# Mutating a minibinder against a Toprim domain-containing protein

The target is a Toprim domain-containing protein from a Nitrososphaeria archaeon.

Target sequence: MVPGRRPSAAREEVLEELERFVRILNESGAVVVVEGESDRRALVESGVSVRVLTLAEFEREVEDMPGQEVELLTDLDRQGEEHFRRLVGRYGGVVRFTTQARDYLRSTTSYRMGMRSVYELLLFYRRNAL

Starting binder sequence: GMTEKEKEARVRKIFDEKLKEVRKSKPELSKDELIAHAKAETFTIALDEGIPPEIIAKVLSKASEEVKKQ

Predicted starting complex, target first:
Amino acid sequence: MVPGRRPSAAREEVLEELERFVRILNESGAVVVVEGESDRRALVESGVSVRVLTLAEFEREVEDMPGQEVELLTDLDRQGEEHFRRLVGRYGGVVRFTTQARDYLRSTTSYRMGMRSVYELLLFYRRNAL
Amino acid sequence: GMTEKEKEARVRKIFDEKLKEVRKSKPELSKDELIAHAKAETFTIALDEGIPPEIIAKVLSKASEEVKKQ
Repeated sequence: MVPGRRPSAAREEVLEELERFVRILNESGAVVVVEGESDRRALVESGVSVRVLTLAEFEREVEDMPGQEVELLTDLDRQGEEHFRRLVGRYGGVVRFTTQARDYLRSTTSYRMGMRSVYELLLFYRRNAL
Repeated sequence: GMTEKEKEARVRKIFDEKLKEVRKSKPELSKDELIAHAKAETFTIALDEGIPPEIIAKVLSKASEEVKKQ
């Protein structure tokens, strides 16, 4: 998606992607875990209403969350995908990781344009929706 | 026109310039926020210059990973 003077229909499609992502998270019932504070802030500002933890907070709290559904939104680049696998391997016996929102992000325009962190993806939508 | 290698070099040049500009103009941004803003601005400029989105995305992914490691 090209920021700026895009046709109205293309802008509406991009905005619908953001709305769907937020809806997936809010309807999930999962705790959302992100890499850092900028990611958390961006999610909250975008309308995410479920509990959001940073990764540092999650690692401190995970043993107190047995059976909790968790949507883990590490970066979607190579290192973030490796990090995701390590965390699922380490904590998958404690919490139930879900991937619905993570999988959806890979189908979005922002991902196709190379955005790979939650912060980057949400910034893309703010620049293109406004 | 430009070859693919020249397009890649152009994208990287824009990114490096925008990284410096954003660091100066918005010193409060974290490293990750700085990278995100530089990527977004670079995408706008490179696309307006006619560089294909897949080339832009490829270059920016590599460049941002390199900056994160520093």

Every structure and binding effect described here is a computational prediction, not a measurement.

1. Q: Is the E41D/F43M mutant predicted to retain less affinity for the target than the starting binder? A: No, it is predicted to hold far more, and it becomes the baseline. Both positions lie in binder helix 2. E41 only grazes the target's R127, whereas D41 forms a salt bridge with it. F43 rests on the target's M113, while the more flexible M43 also reaches G114, M115 and F124. The binder shifts, giving up the salt bridge from its E33 to target R41 and gaining a hydrogen bond from its T44 to target N128. Neither mutation can be credited alone.

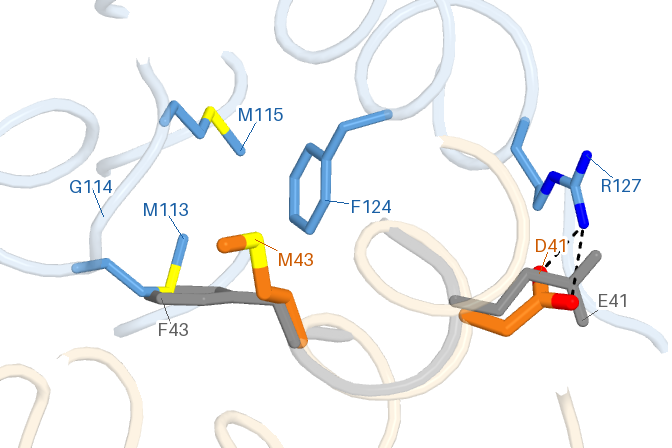
E41D and F43M with target M113, G114, M115, F124 and R127 in blue, old side chains in gray and new ones in orange, the old binder overlaid on the new pose. Each close-up shows one of several predicted models, with close polar atoms joined by dashes; the text goes by what most predictions agree on, which may be fewer bonds.

2. Q: Before H37Y goes on an order sheet, is it expected to hurt binding? A: No, it is predicted to help, and it joins the baseline. In helix 2, H37 hydrogen-bonds to the target's Y119 and R127 and lies against Y119 and L123. Tyrosine gives up those bonds and settles against L123 and R127. Its larger ring may better cover the leucine and the hydrocarbon part of the arginine.

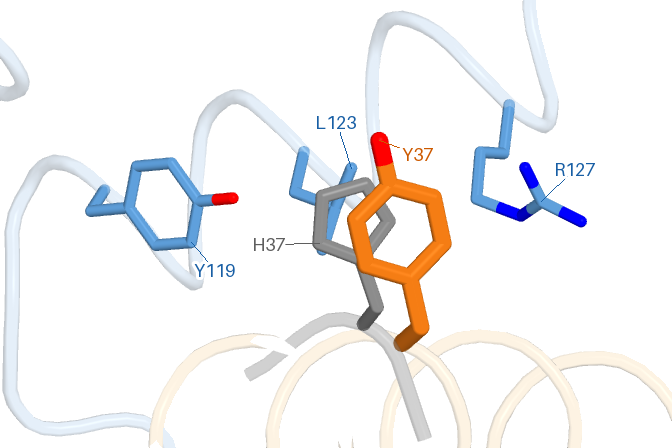
H37Y with target Y119, L123 and R127.

3. Q: Might the K39V/E49D mutant be expected to bind more poorly than the baseline? A: Yes, far poorer binding is expected, so the baseline stays. Both mutations are in helix 2. K39 forms a salt bridge with the target's E120, while the short, uncharged valine finds no lasting partner. D49 gains a salt bridge to target R5 that E49 lacks. Losing the lysine is the likelier cause, though the pair does not isolate it.

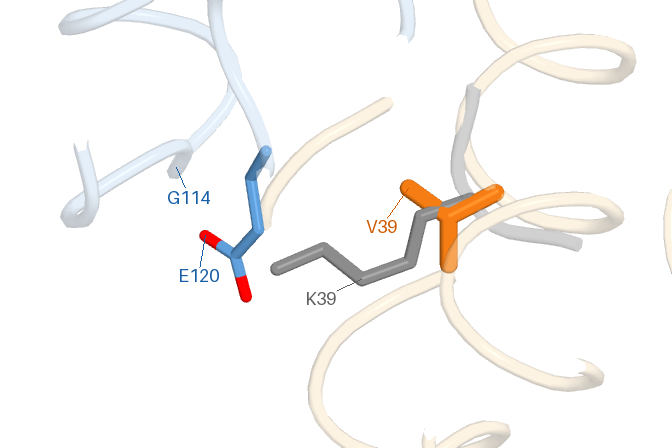
K39V with target G114 and E120.

4. Q: Is predicted binding impaired by Y37E? A: Yes, severely, and the mutant is dropped. Glutamate at this helix 2 position still touches the target's L123 and gains a salt bridge and a backbone hydrogen bond with R127. However, the ring's close fit against R127 is gone, and binder D48 loses contact with target S8. A complementary charge apparently cannot replace the aromatic surface.

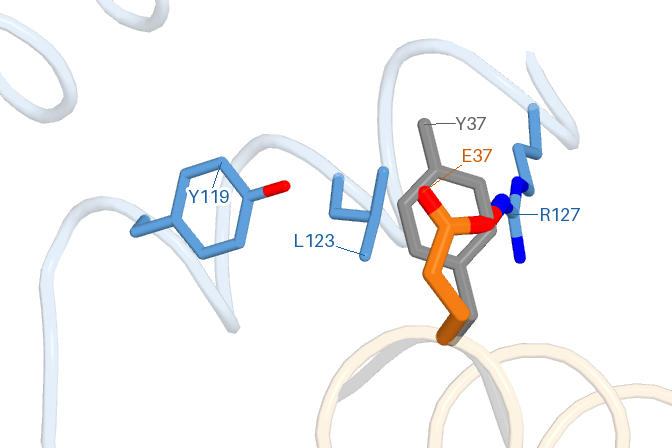
Y37E with target Y119, L123 and R127.

5. Q: Does the T44A mutant retain less predicted affinity than the baseline? A: No, it is predicted to hold more, and T44A is carried forward. T44, in helix 2, touches the target's R11 and hydrogen-bonds to N128. Alanine loses that bond but still touches both residues and adds F124. The backbone of binder A40 now bonds to target N128, although binder L47 leaves F124. A smaller, nonpolar side chain may let the helix sit more snugly.

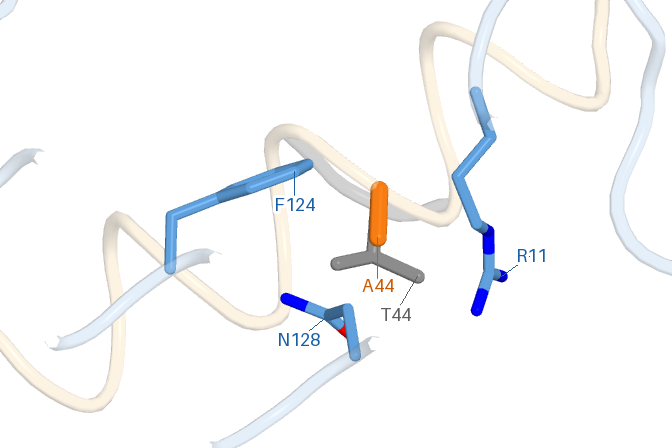
T44A with target R11, F124 and N128.

6. Q: Before A44S is ordered, is it expected to hurt binding? A: Yes, predicted binding suffers, and alanine stays. Serine keeps this helix 2 site against the target's F124 and hydrogen-bonds to R11 and N128, but the backbone bond from binder A40 to N128 disappears. As with threonine, the hydroxyl's bonds may not repay the cost of taking it out of water.

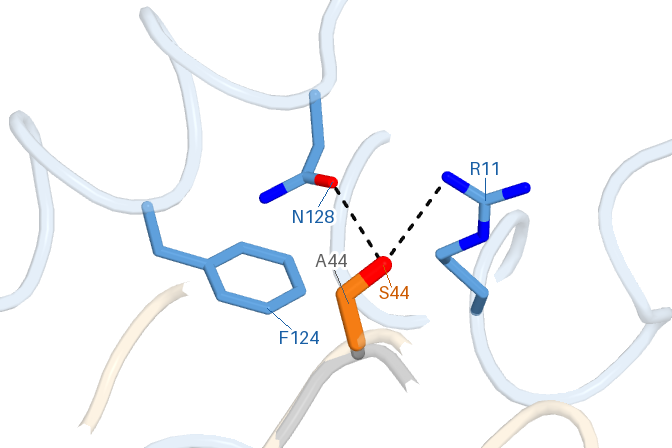
A44S with target R11, F124 and N128.

7. Q: Might Y37E be expected to weaken binding now that the baseline carries A44? A: Yes, much poorer binding is again expected, and Y37 is kept. In this baseline the tyrosine lies against the target's L123 and R127 and hydrogen-bonds to R126. Glutamate offers only a salt bridge to R127. The same result in both backgrounds strengthens the inference that the ring matters more here than charge.

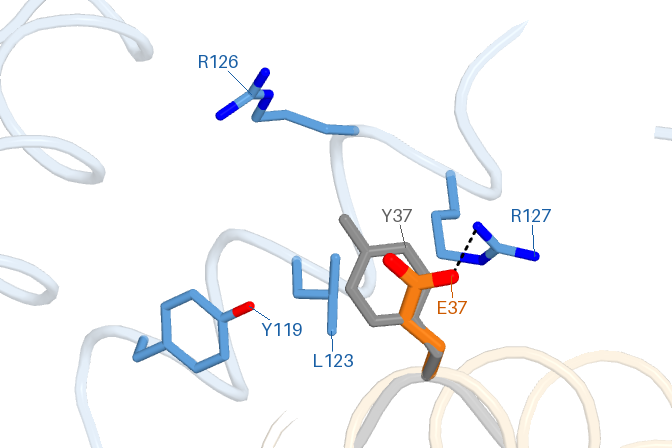
Y37E with target Y119, L123, R126 and R127.

8. Q: Is modelled binding impaired by V22I together with D41Y? A: Yes, greatly, and neither is kept. V22, in helix 1, only brushes the target's R127, and I22 has no consistent target contact. In helix 2, tyrosine replaces the D41 salt bridge to R127 with a glancing touch. Binder A40 and A44 also lose their hold on target N128. The missing charge pair is a plausible cause, but a contribution from V22I cannot be excluded.

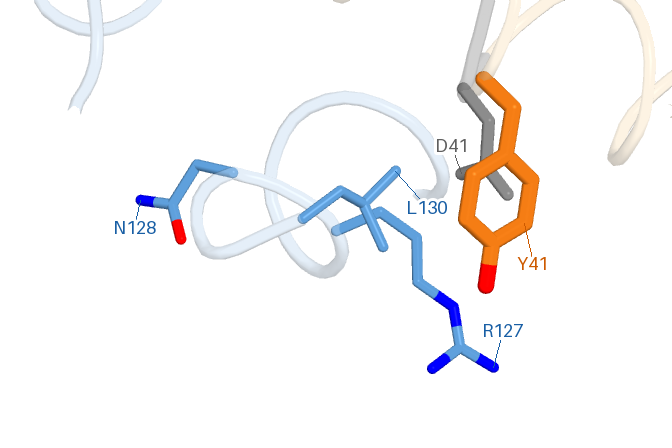
D41Y with target R127, N128 and L130.

9. Q: Does the Y37L/E54A mutant retain less computed affinity than the baseline? A: Yes, far less, so it is set aside. Leucine in helix 2 still meets the target's L123 and R127 but has no hydroxyl to bond with R126. In helix 3, alanine removes the salt bridge from E54 to target R112. Either loss could matter, as could that of the backbone bond from binder A40 to target N128.

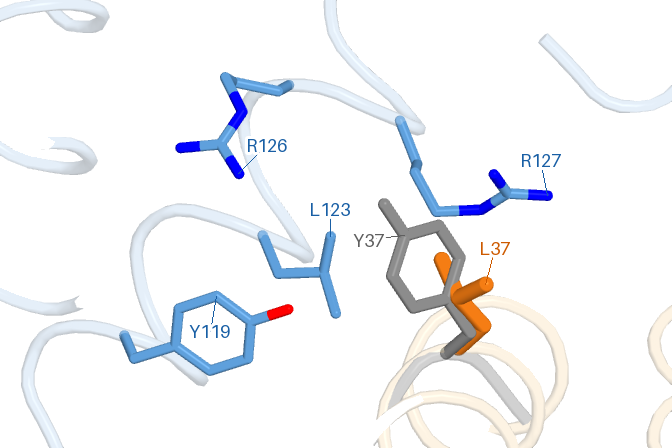
Y37L with target Y119, L123, R126 and R127.

10. Q: Before A44K goes on an order sheet, is it predicted to hurt binding? A: Yes, predicted binding suffers, and the baseline stands. Lysine at this helix 2 site keeps alanine's contacts with the target's R11 and N128 but not with F124. It also brings a positive charge close to target R5 and R11, so repulsion probably adds to the difficulty of fitting a long side chain.

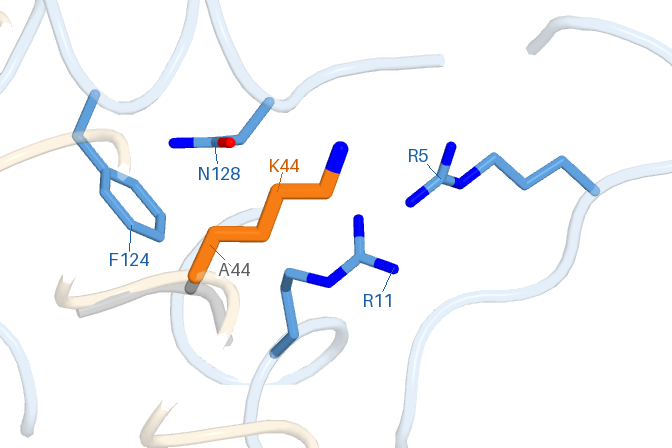
A44K with target R5, R11, F124 and N128.

11. Q: Might the I45Q/D48N mutant be expected to bind more poorly? A: Yes, it is expected to bind far more poorly and is discarded. In helix 2, I45 hardly reaches the target's R11, and Q45 has no regular partner. D48, by contrast, hydrogen-bonds to the side chain and backbone of target S8 and forms a salt bridge with R11. Asparagine, similar in size but neutral, only skims this region. That points to the carboxylate, although D48N is not tested alone.

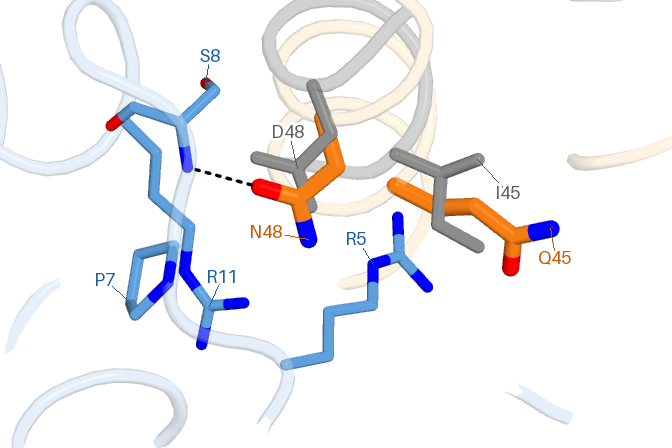
I45Q and D48N with target R5, P7, S8 and R11.

12. Q: Is predicted binding impaired by L47F? A: Yes, by a wide margin, and leucine stays. L47, in helix 2, fits among the target's A10, V14 and M113. Phenylalanine keeps V14 and M113 but trades A10 for T109. Nearby, binder A44 loses target F124, and binder D48 loses its bond to the backbone of target S8. The rigid ring may be too bulky to fit without disturbing its neighbours.

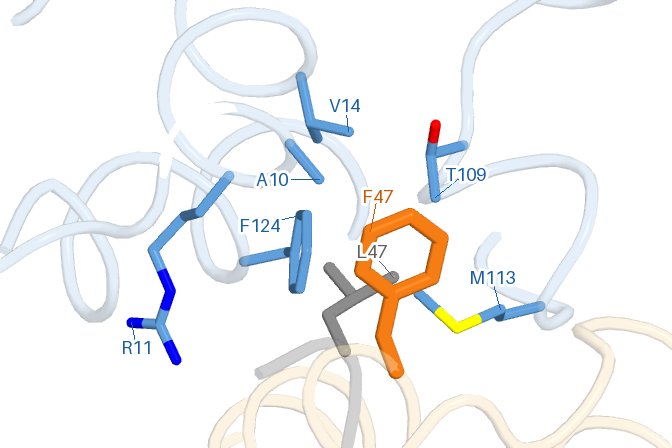
L47F with target A10, R11, V14, T109, M113 and F124.

13. Q: Is the E33I mutant predicted to retain less affinity than the baseline? A: Yes, it is predicted to retain less, and E33 remains. At this helix 2 position, both glutamate and isoleucine make only marginal contact with the target's Y119. The contacts do not explain the decline.

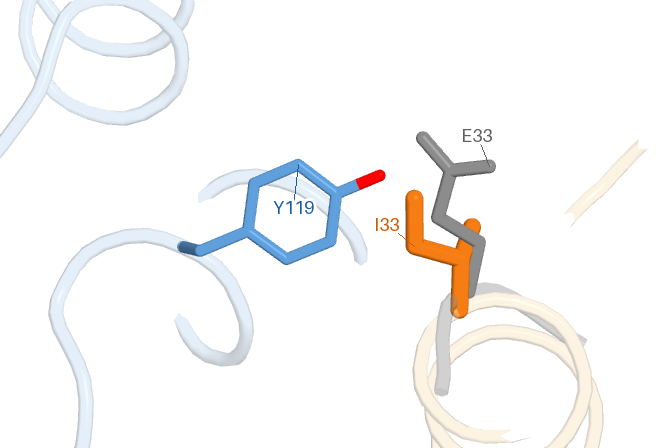
E33I with target Y119.

14. Q: Before P53F is ordered, is it expected to hurt binding? A: Yes, predicted binding suffers badly, and proline is kept. Both residues sit against the target's T109, R112 and M113 from helix 3, so their own partners offer no explanation. Elsewhere, binder L47 exchanges target A10 for R11, and binder D48 no longer rests on target S8. The larger residue may be nudging helix 2 out of place.

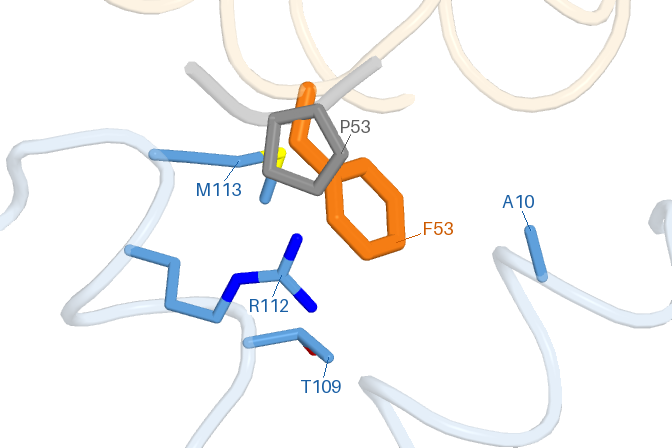
P53F with target A10, T109, R112 and M113.

15. Q: Might the Y37A/A44T mutant be expected to bind more poorly? A: Yes, far poorer binding is expected, and the baseline is unchanged. Both sites are in helix 2. A37 scarcely reaches the target's L123 and R127 and loses the bond to R126. T44 regains its hydrogen bond to target N128 but leaves F124, and binder A40 loses its backbone bond to N128. Threonine already trails alanine in mutant 5, and removing the ring probably adds to the cost.

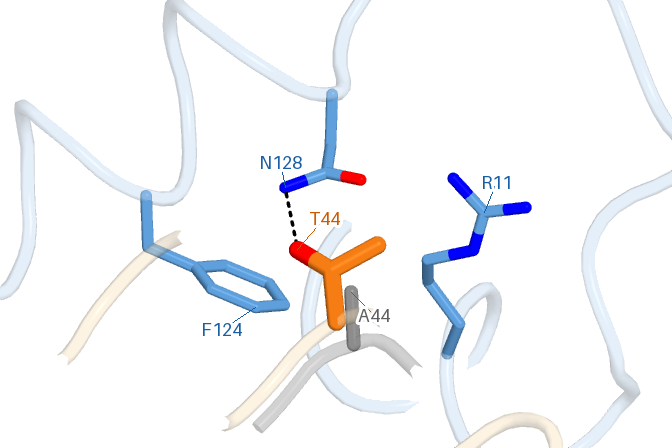
A44T with target R11, F124 and N128.

16. Q: Is modelled binding impaired by M43Y together with P53K? A: Yes, it is impaired, and neither mutation is carried forward. In helix 2, Y43 keeps the target's M113 and F124 but swaps M115 for T109 and N128. In helix 3, K53 leaves proline's seat on target T109, R112 and M113 for a salt bridge with E13. The binder shifts, and its K39 loses the salt bridge to target E120. The rearrangement cannot be assigned to either mutation alone.

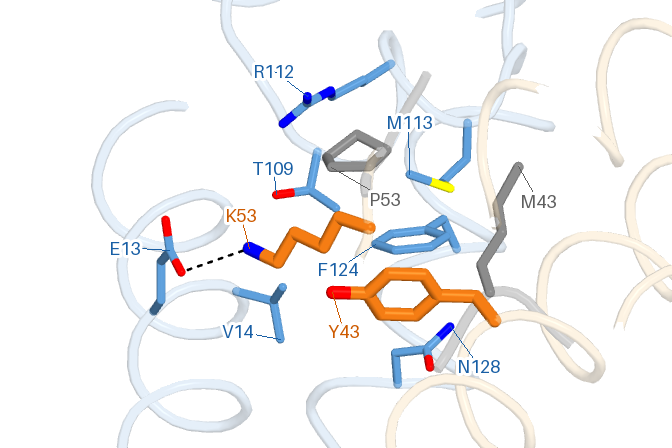
M43Y and P53K with target E13, T109, R112, M113, F124 and N128.

17. Q: Does the Y37V mutant retain less predicted affinity than the baseline? A: Yes, it is predicted to retain less, so tyrosine stays. Valine at this helix 2 site still touches the target's L123 and R127, but the hydrogen bond to R126 is lost. A small hydrophobic side chain seems to supply only part of what the large ring and its hydroxyl provide.

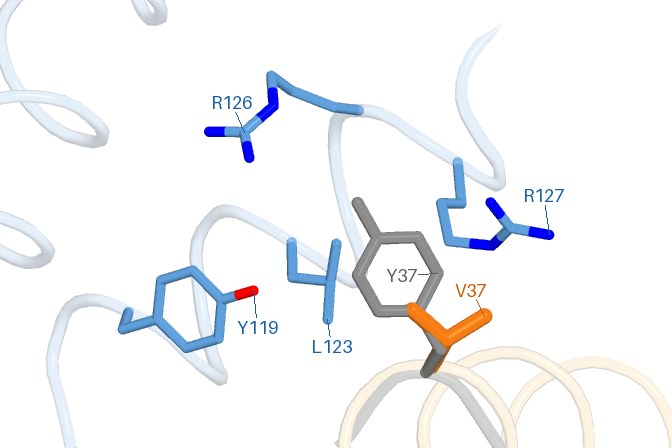
Y37V with target Y119, L123, R126 and R127.

The best design overall is mutant 5, which carries H37Y, E41D, F43M and T44A and is predicted to bind far better than the starting binder, with a confidently modelled interface.

Final binder sequence: GMTEKEKEARVRKIFDEKLKEVRKSKPELSKDELIAYAKADTMAIALDEGIPPEIIAKVLSKASEEVKKQ

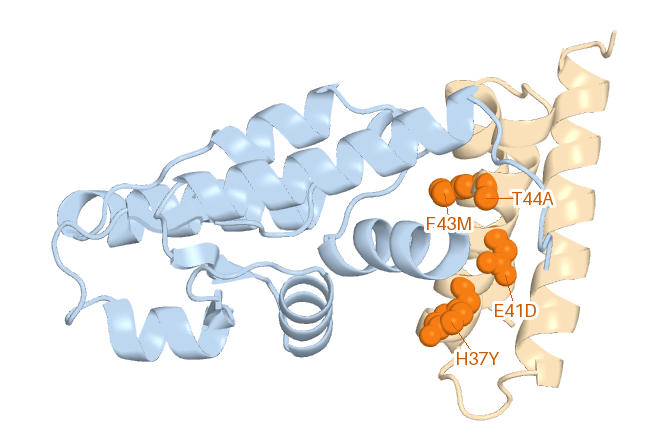
The whole final complex, with the target in pale blue, the binder in pale orange and the side chains changed from the start as orange spheres.

Against this target, the predictions favor a closely fitted, largely nonpolar face on binder helix 2. Position 37 does best with tyrosine, against target L123, R126 and R127, and position 44 with alanine, against target R11, F124 and N128. Binder A40 lies on target L123 and F124, binder M43 spans target M113, M115 and F124, and binder L47 fits among target A10, V14 and M113. From helix 3, the binder's P53, I56 and A57 also gather around target M113.

Around that face, the predictions favor keeping complementary charges: binder K39 with target E120, and binder D41, D48 and E54 with target R127, R11 and R112, respectively. The evidence for these, as for M43, comes from paired mutations and is less direct. The changes to avoid are phenylalanine at binder position 47 or 53, a hydroxyl or a positive charge at 44, isoleucine at 33, and an acidic or aliphatic replacement for Y37. A new salt bridge or hydrogen bond does not by itself improve predicted binding, particularly when it displaces a side chain that already fits well.